Substitutions in a minibinder against a bacterial DUF6948 domain-containing protein

The surface that the binder covered on this bacterial DUF6948 domain-containing protein was mostly loops, with a little strand and helix. It offered aromatic side chains, several charged residues and exposed backbone.

Target sequence: MIGKTCIIRTNSAGVFLGTVKERKGKEVLLTDARRIWYWDGAATLSQLANEGTSKPGNCKFPAPVAEVLLTEAIEIIPATEAAIASIAAVPAWKK

Starting binder, 93 residues: SERVKELLEEAKKLREEAKKYVDDEIPEYVGKMIEKIEDVIDEPDDAMIAELLMRLANVLDFLAEEVEGSEELKEKIEALRKEIVEEEEKVSQ

Computed backbone of the complex, before any changes:
């Protein structure tokens, strides 16, 4: 998993896409991480990780952050190159 | 499940209350997740229900983050999110 870009589901902090830099127990340090608040165009996290979104304009993801430490990761799903490209096409959610 | 239906009714209530405090599409996303769950609630597919409950909890966190001007409403949304995560865990076992 180290060095791979993954979708990470956390127990209480939501869902992220990011590159796994370090793991220790349930803690995951992500680089170039993007929070996944709301998505359409994929039914499950597995589909999102394998295919990305067919409706990037209907998704709401904030701009990426350089690093985030997630303290209770419960699922880590490697994302395909196609999914990474698809998610990157989602415009940044800004106020 | 009867518990899921109860949680959806509370989510609908809090979604309507939230419209007073947010002026964008976030309450609509909560509504869309509620509809997705209602579409499949009578089907015997625990994995699908658990996935949708996780997604509803996630978008409720989004809503709670954006509510300004009512700490009481924010706390109710966060409490509901926690209950949904607990139900998702039960459905997944």
């Amino acid at each position: 998993m180290i060095g791979k870009t993954c979708i990470i589901r956390t127990n209480s902090a939501g869902v992220f896409l990011g590159t796994v830099k370090e793991r220790k127990g349930k803690e995951v340090l992500l680089t170039d991480a993007r929070r996944i608040w709301y998505w359409d165009g994929a039914a499950t996290l597995s589909q999102l990780a394998n295919e990305g979104t067919s409706k990037p304009g209907n998704c709401k993801f904030p701009a990426p952050v350089a690093e985030v430490l997630l303290t209770e990761a419960i699922e880590i799903i490697p994302a395909t190159e196609a999914a990474i490209a698809s998610i990157a096409a989602v415009p940044a959610w800004k106020k | 499940s009867e518990r899921v239906k109860e949680l959806l009714e509370e989510a609908k209530k809090l979604r309507e209350e939230a419209k007073k405090y947010v002026d964008d599409e976030i309450p609509e996303y909560v509504g869309k997740m509620i509809e997705k769950i209602e579409d499949v609630i009578d089907e015997p597919d625990d994995a699908m229900i658990a996935e949708l409950l996780m997604r509803l909890a996630n978008v409720l966190d989004f809503l709670a983050e954006e509510v300004e001007g009512s700490e009481e409403l924010k706390e109710k949304i966060e409490a509901l999110r926690k209950e949904i995560v607990e139900e998702e865990e039960k459905v997944s076992q």

All structures and binding outcomes here came from computation, and none was measured. Each design was built on the best one so far, the current lead, and compared with it. The starting binder, which met the target mainly through helices 2 and 3, was the first lead.

1. The R81G variant was predicted to bind on par with the current lead and was not kept. R81, in binder helix 4, had only grazed target N11 and S12. Glycine made no steady contact, while binder E25 picked up one with target W93. The arginine apparently contributed little at this stage.

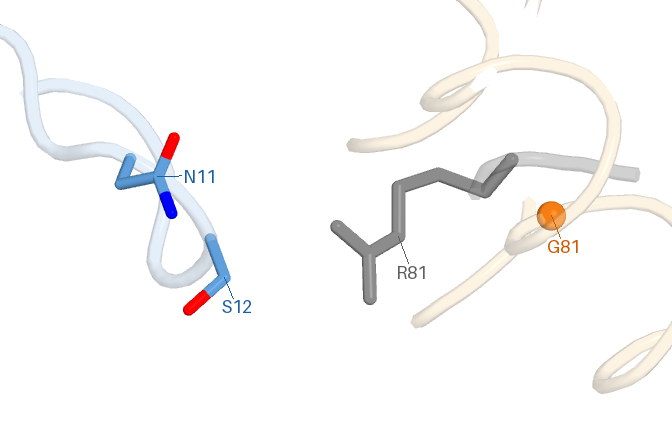
R81G near target N11 and S12, with the old side chain in gray, the new one in orange and target residues in blue. In every panel, a dashed line is a polar contact in that particular model; the discussion ignores those that don't recur across predictions.

2. In the model, the Y29P variant was as good a binder as the current lead, which stayed in place. Y29, in binder helix 2, lay against target Y38 and K60, and proline reached both as well. This suggested that a compact nonpolar ring could do the job, even one that usually disturbs helices.

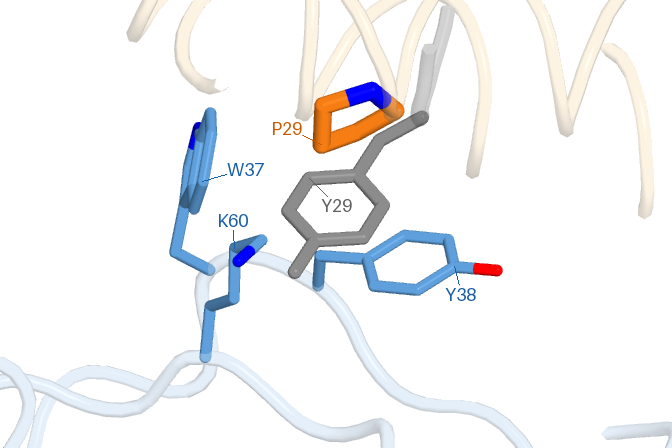
Y29P with target W37, Y38 and K60.

3. Introducing V59A into the binder lowered its predicted affinity, and valine was retained. V59, in binder helix 3, rested on target Y38. The alanine variant could not be placed reliably on the target, so its contacts were unknown. Losing two methyl groups plausibly left too little nonpolar surface against the tyrosine ring.

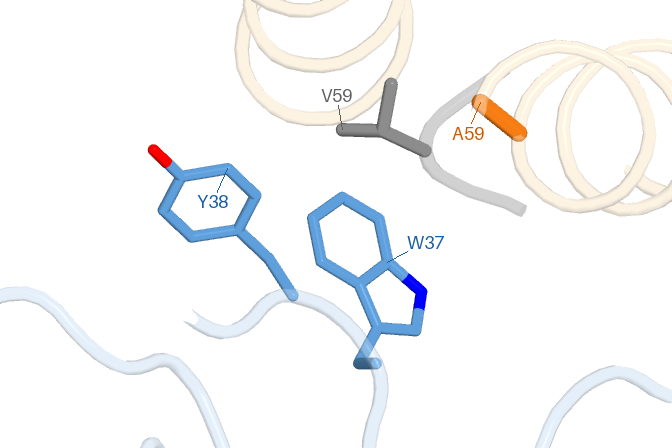
V59A with target W37 and Y38.

4. When E66W was introduced into the current lead, computed binding was essentially unchanged, so the lead stood. E66, in binder helix 3, had brushed target K95, whereas tryptophan lay against both K95 and target W37. The added contact brought no evident benefit, perhaps because it came at the cost of a negative charge near the lysine.

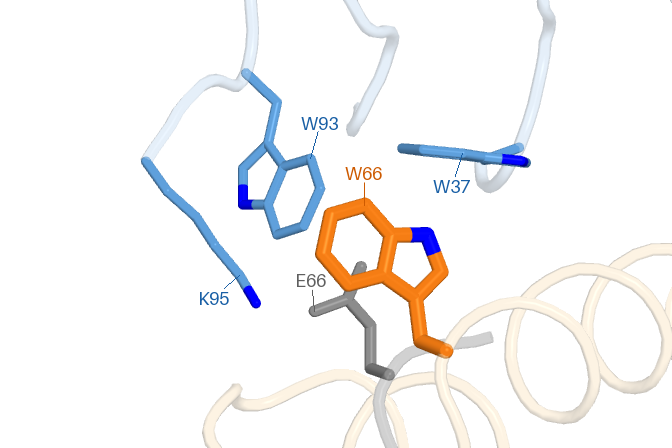
E66W with target W37, W93 and K95.

5. Predicted affinity fell sharply following K36G, and the substitution was dropped. K36, in binder helix 2, had made only marginal contact with target D40, and the glycine variant gave no dependable model of the complex. That light contact hardly explained so large a loss. Removing a charge complementary to D40 may have mattered, as may glycine's tendency to loosen a helix.

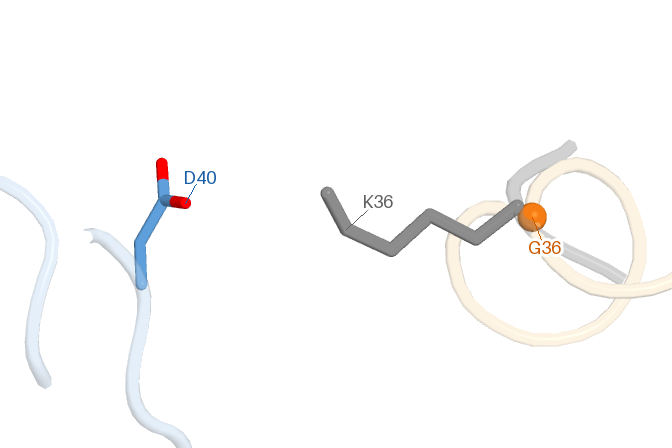
K36G with target D40.

6. The F62W variant was expected to bind far more strongly than the current lead, and it took over that role. F62, in binder helix 3, sat against target W37 and W93. Tryptophan kept both partners and also reached target K60. Its larger ring system probably filled the space better, offering a broad face to the target's tryptophans and the lysine side chain.

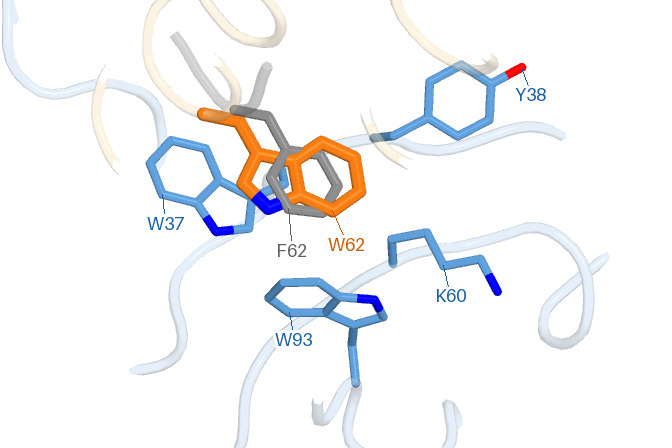
F62W with target W37, Y38, K60 and W93.

7. The W62K variant was modelled as a far worse binder than the current lead and was discarded. Lysine still touched target W37 and W93 but not K60. Binder M54 lost target L45, and binder N58 lost hydrogen bonds to the backbone of target V15 and I36. New contacts from binder D24 to target K95, and from binder I26 and Y29 to target W37, did not compensate. A thin, positive side chain seemed ill suited to an aromatic site beside another lysine.

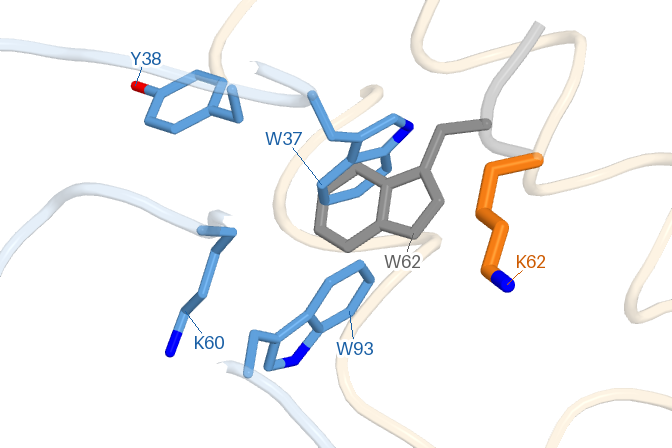
W62K with target W37, Y38, K60 and W93.

8. Introducing W62L lowered the binder's computed affinity, so tryptophan stayed. Leucine met target W37 and W93 but fell short of K60, and binder N58 lost its hydrogen bond to the backbone of target V15. The setback was smaller than with lysine, suggesting that leucine's nonpolar bulk replaced part of what the flat ring supplied.

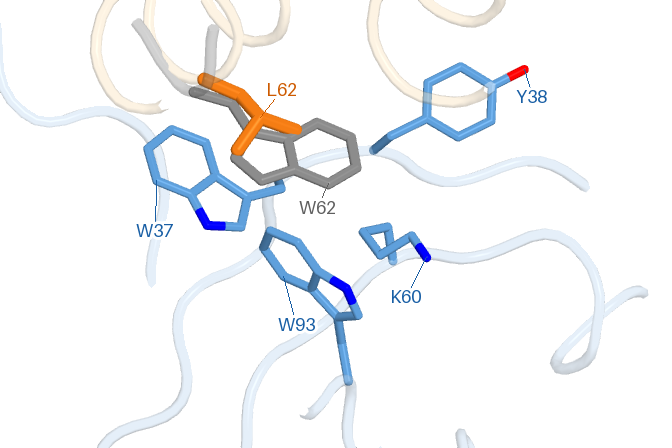
W62L with target W37, Y38, K60 and W93.

9. When D61N was introduced, predicted binding improved, and this design, also carrying F62W, became the current lead. In the previous lead, D61 in binder helix 3 had only skimmed target S12, A13, G14 and W37. Asparagine hydrogen-bonded to the S12 backbone and settled against W37, while binder E66 gained contact with target W93. A neutral amide can donate a hydrogen bond and is easier to bury than a carboxylate, which probably suited this loop.

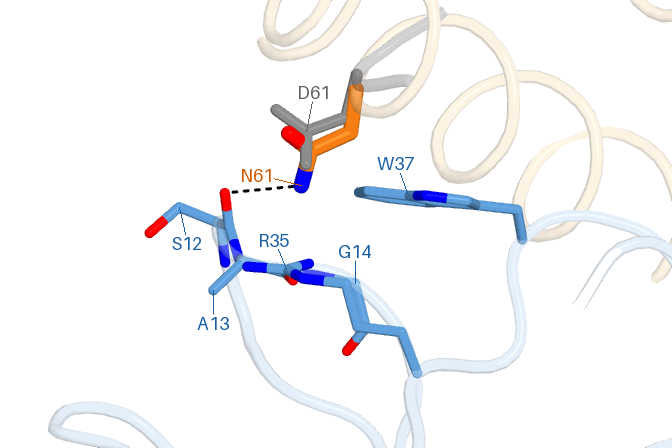
D61N with target S12, A13, G14, R35 and W37.

10. Modelled affinity decreased greatly following R55N, and the current lead was kept. R55, in binder helix 3, lay along target W39 and hydrogen-bonded to its backbone. Asparagine did both too, and the variant added a salt bridge from binder D24 to target K95 and a hydrogen bond from binder K36 to target Y38. The contacts therefore did not explain the loss, though arginine's length and charge were possible factors.

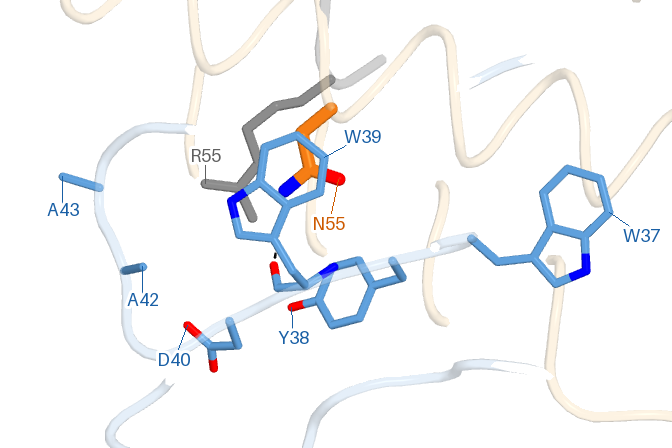
R55N with target W37, Y38, W39, D40, A42 and A43.

11. The R55K variant was predicted to bind more weakly than the current lead and was not adopted. Lysine preserved the contact and backbone hydrogen bond with target W39. However, binder K36 lost the salt bridge it made to target D40 in the lead, and binder E51 lost its hydrogen bond to the backbone of target L45. The milder loss than with asparagine suggested that a long, positive side chain helped, with arginine's flat guanidinium group fitting best.

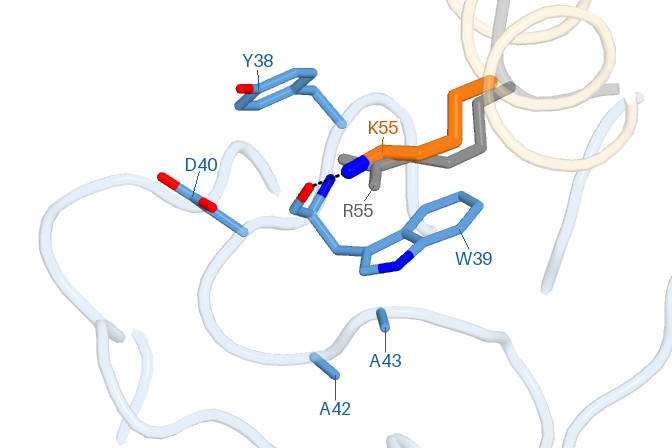
R55K with target Y38, W39, D40, A42 and A43.

12. By prediction, the Y29F variant was as good a binder as the current lead, and tyrosine remained. Phenylalanine leaned on target Y38 and K60 just as tyrosine had. Together with the proline result, this implied that binder position 29 needed neither the hydroxyl group nor an aromatic ring.

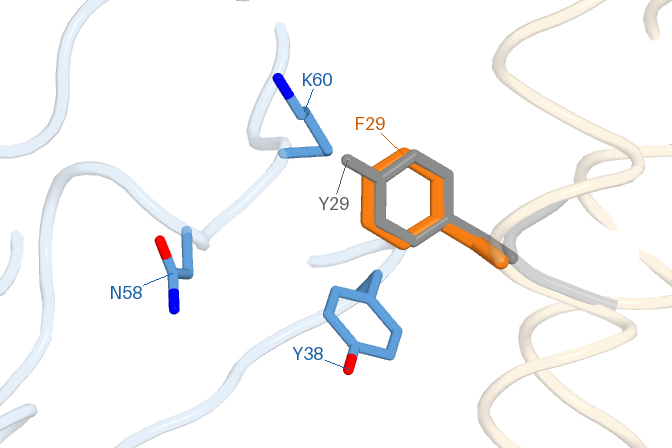
Y29F with target Y38, N58 and K60.

13. Introducing W62M greatly lowered the binder's expected affinity, leaving the lead unchanged. Methionine held on to target W37 but lost K60 and W93. The salt bridge from binder E25 to target K60 also went, as did the contacts of binder V59 with target Y38 and binder E66 with target W93. Binder D24 gained a salt bridge to target K95, but a flexible chain apparently could not support the surrounding interface as the rigid ring had.

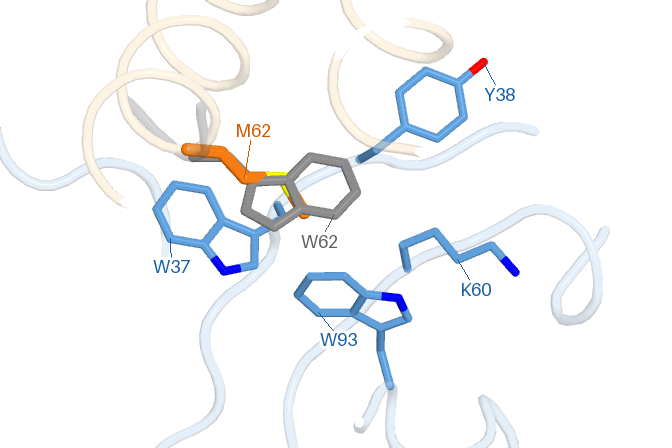
W62M with target W37, Y38, K60 and W93.

14. When E25A was introduced, computed binding was much weakened, and the substitution was rejected. E25, in binder helix 2, lay against target K60, formed a salt bridge with it and hydrogen-bonded to target W93. No trustworthy bound arrangement emerged for the variant. Alanine could make neither polar interaction, so the glutamate was probably an important tie to the same residues that binder W62 touched.

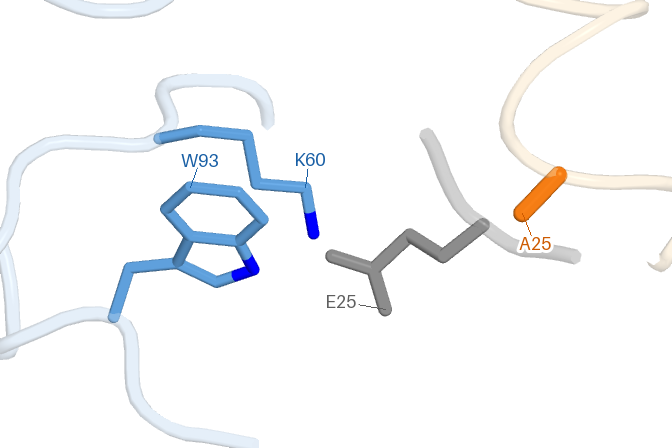
E25A with target K60 and W93.

15. Predicted affinity dropped steeply following N58H, and asparagine was retained. The binder's N58, in helix 3, hydrogen-bonded to the backbone of target V15, I36 and W37. Histidine merely rested against target G14 and V15, while binder V59 lost target Y38 and binder E66 lost target W93. The small amide, both a donor and an acceptor, seemed to match the backbone in a way the bulkier ring could not.

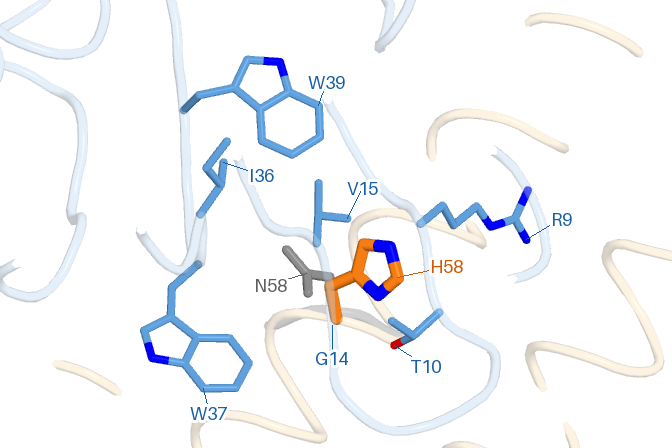
N58H with target R9, T10, G14, V15, I36, W37 and W39.

16. The W62I variant was expected to bind far more weakly than the current lead and was set aside. Isoleucine touched target R35 and W37, giving up K60 and W93. Binder I26 and Y29 gained contact with target W37 and binder K36 with target Y38, but binder N61 and E65 lost W37 and binder E66 lost target W93. Its poor showing suggested that shape and reach mattered here beyond hydrophobicity alone.

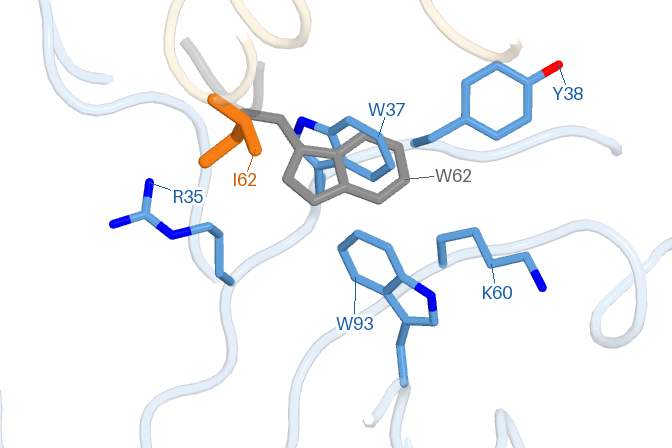
W62I with target R35, W37, Y38, K60 and W93.

17. The N58K variant came out in the model as a far worse binder than the current lead, which was kept. Its position on the target was too uncertain to read contacts from. Lysine is longer than asparagine, charged and unable to accept a hydrogen bond through its side chain. Like histidine, it probably could not reproduce the bonds to the backbone of target V15, I36 and W37.

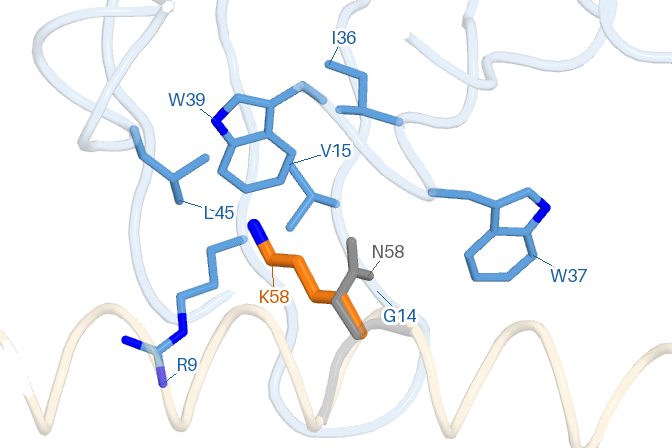
N58K laid onto the earlier design's pose, with target R9, G14, V15, I36, W37, W39 and L45.

18. Introducing R55E lowered the binder's predicted affinity by a wide margin, and arginine stayed. Arginine had engaged the side chain and backbone of target W39, whereas the variant yielded no reliable complex. Glutamate is shorter, cannot normally donate a side-chain hydrogen bond and would bring negative charge toward target D40. This fitted the apparent preference for a long, positive residue.

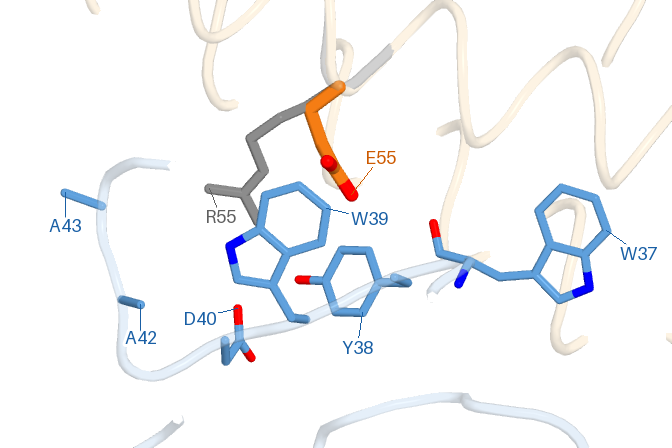
R55E laid onto the earlier design's pose, with target W37, Y38, W39, D40, A42 and A43.

The best design overall was design 9, carrying F62W+D61N. It was predicted to bind far better than the starting binder, and its interface was modelled with confidence.

Final sequence: SERVKELLEEAKKLREEAKKYVDDEIPEYVGKMIEKIEDVIDEPDDAMIAELLMRLANVLNWLAEEVEGSEELKEKIEALRKEIVEEEEKVSQ

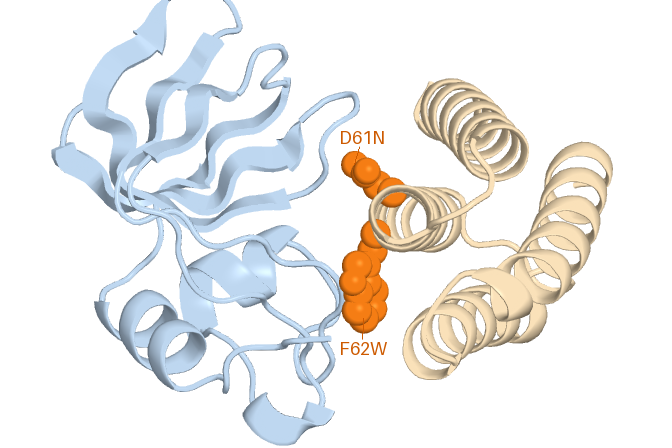
The final complex, with the target in pale blue, the binder in pale orange and side chains that differ from the start as orange spheres.

The predictions favored a binder that covered the target's aromatic residues while hydrogen-bonding to the nearby backbone. On helix 3, they called for tryptophan at 62 against target W37, K60 and W93, asparagines at 58 and 61 for the backbone, arginine at 55 along target W39, and valine rather than alanine at 59 against target Y38. On helix 2, they favored keeping E25 opposite target K60 and K36 near target D40. Binder positions 29, 66 and 81 tolerated the substitutions tried, without gain. The changes to avoid, by these predictions, were smaller or nonaromatic residues at binder position 62, bulkier ones at 58, a return to aspartate at 61, replacement of R55, and trimming of the side chains at 25, 36 or 59.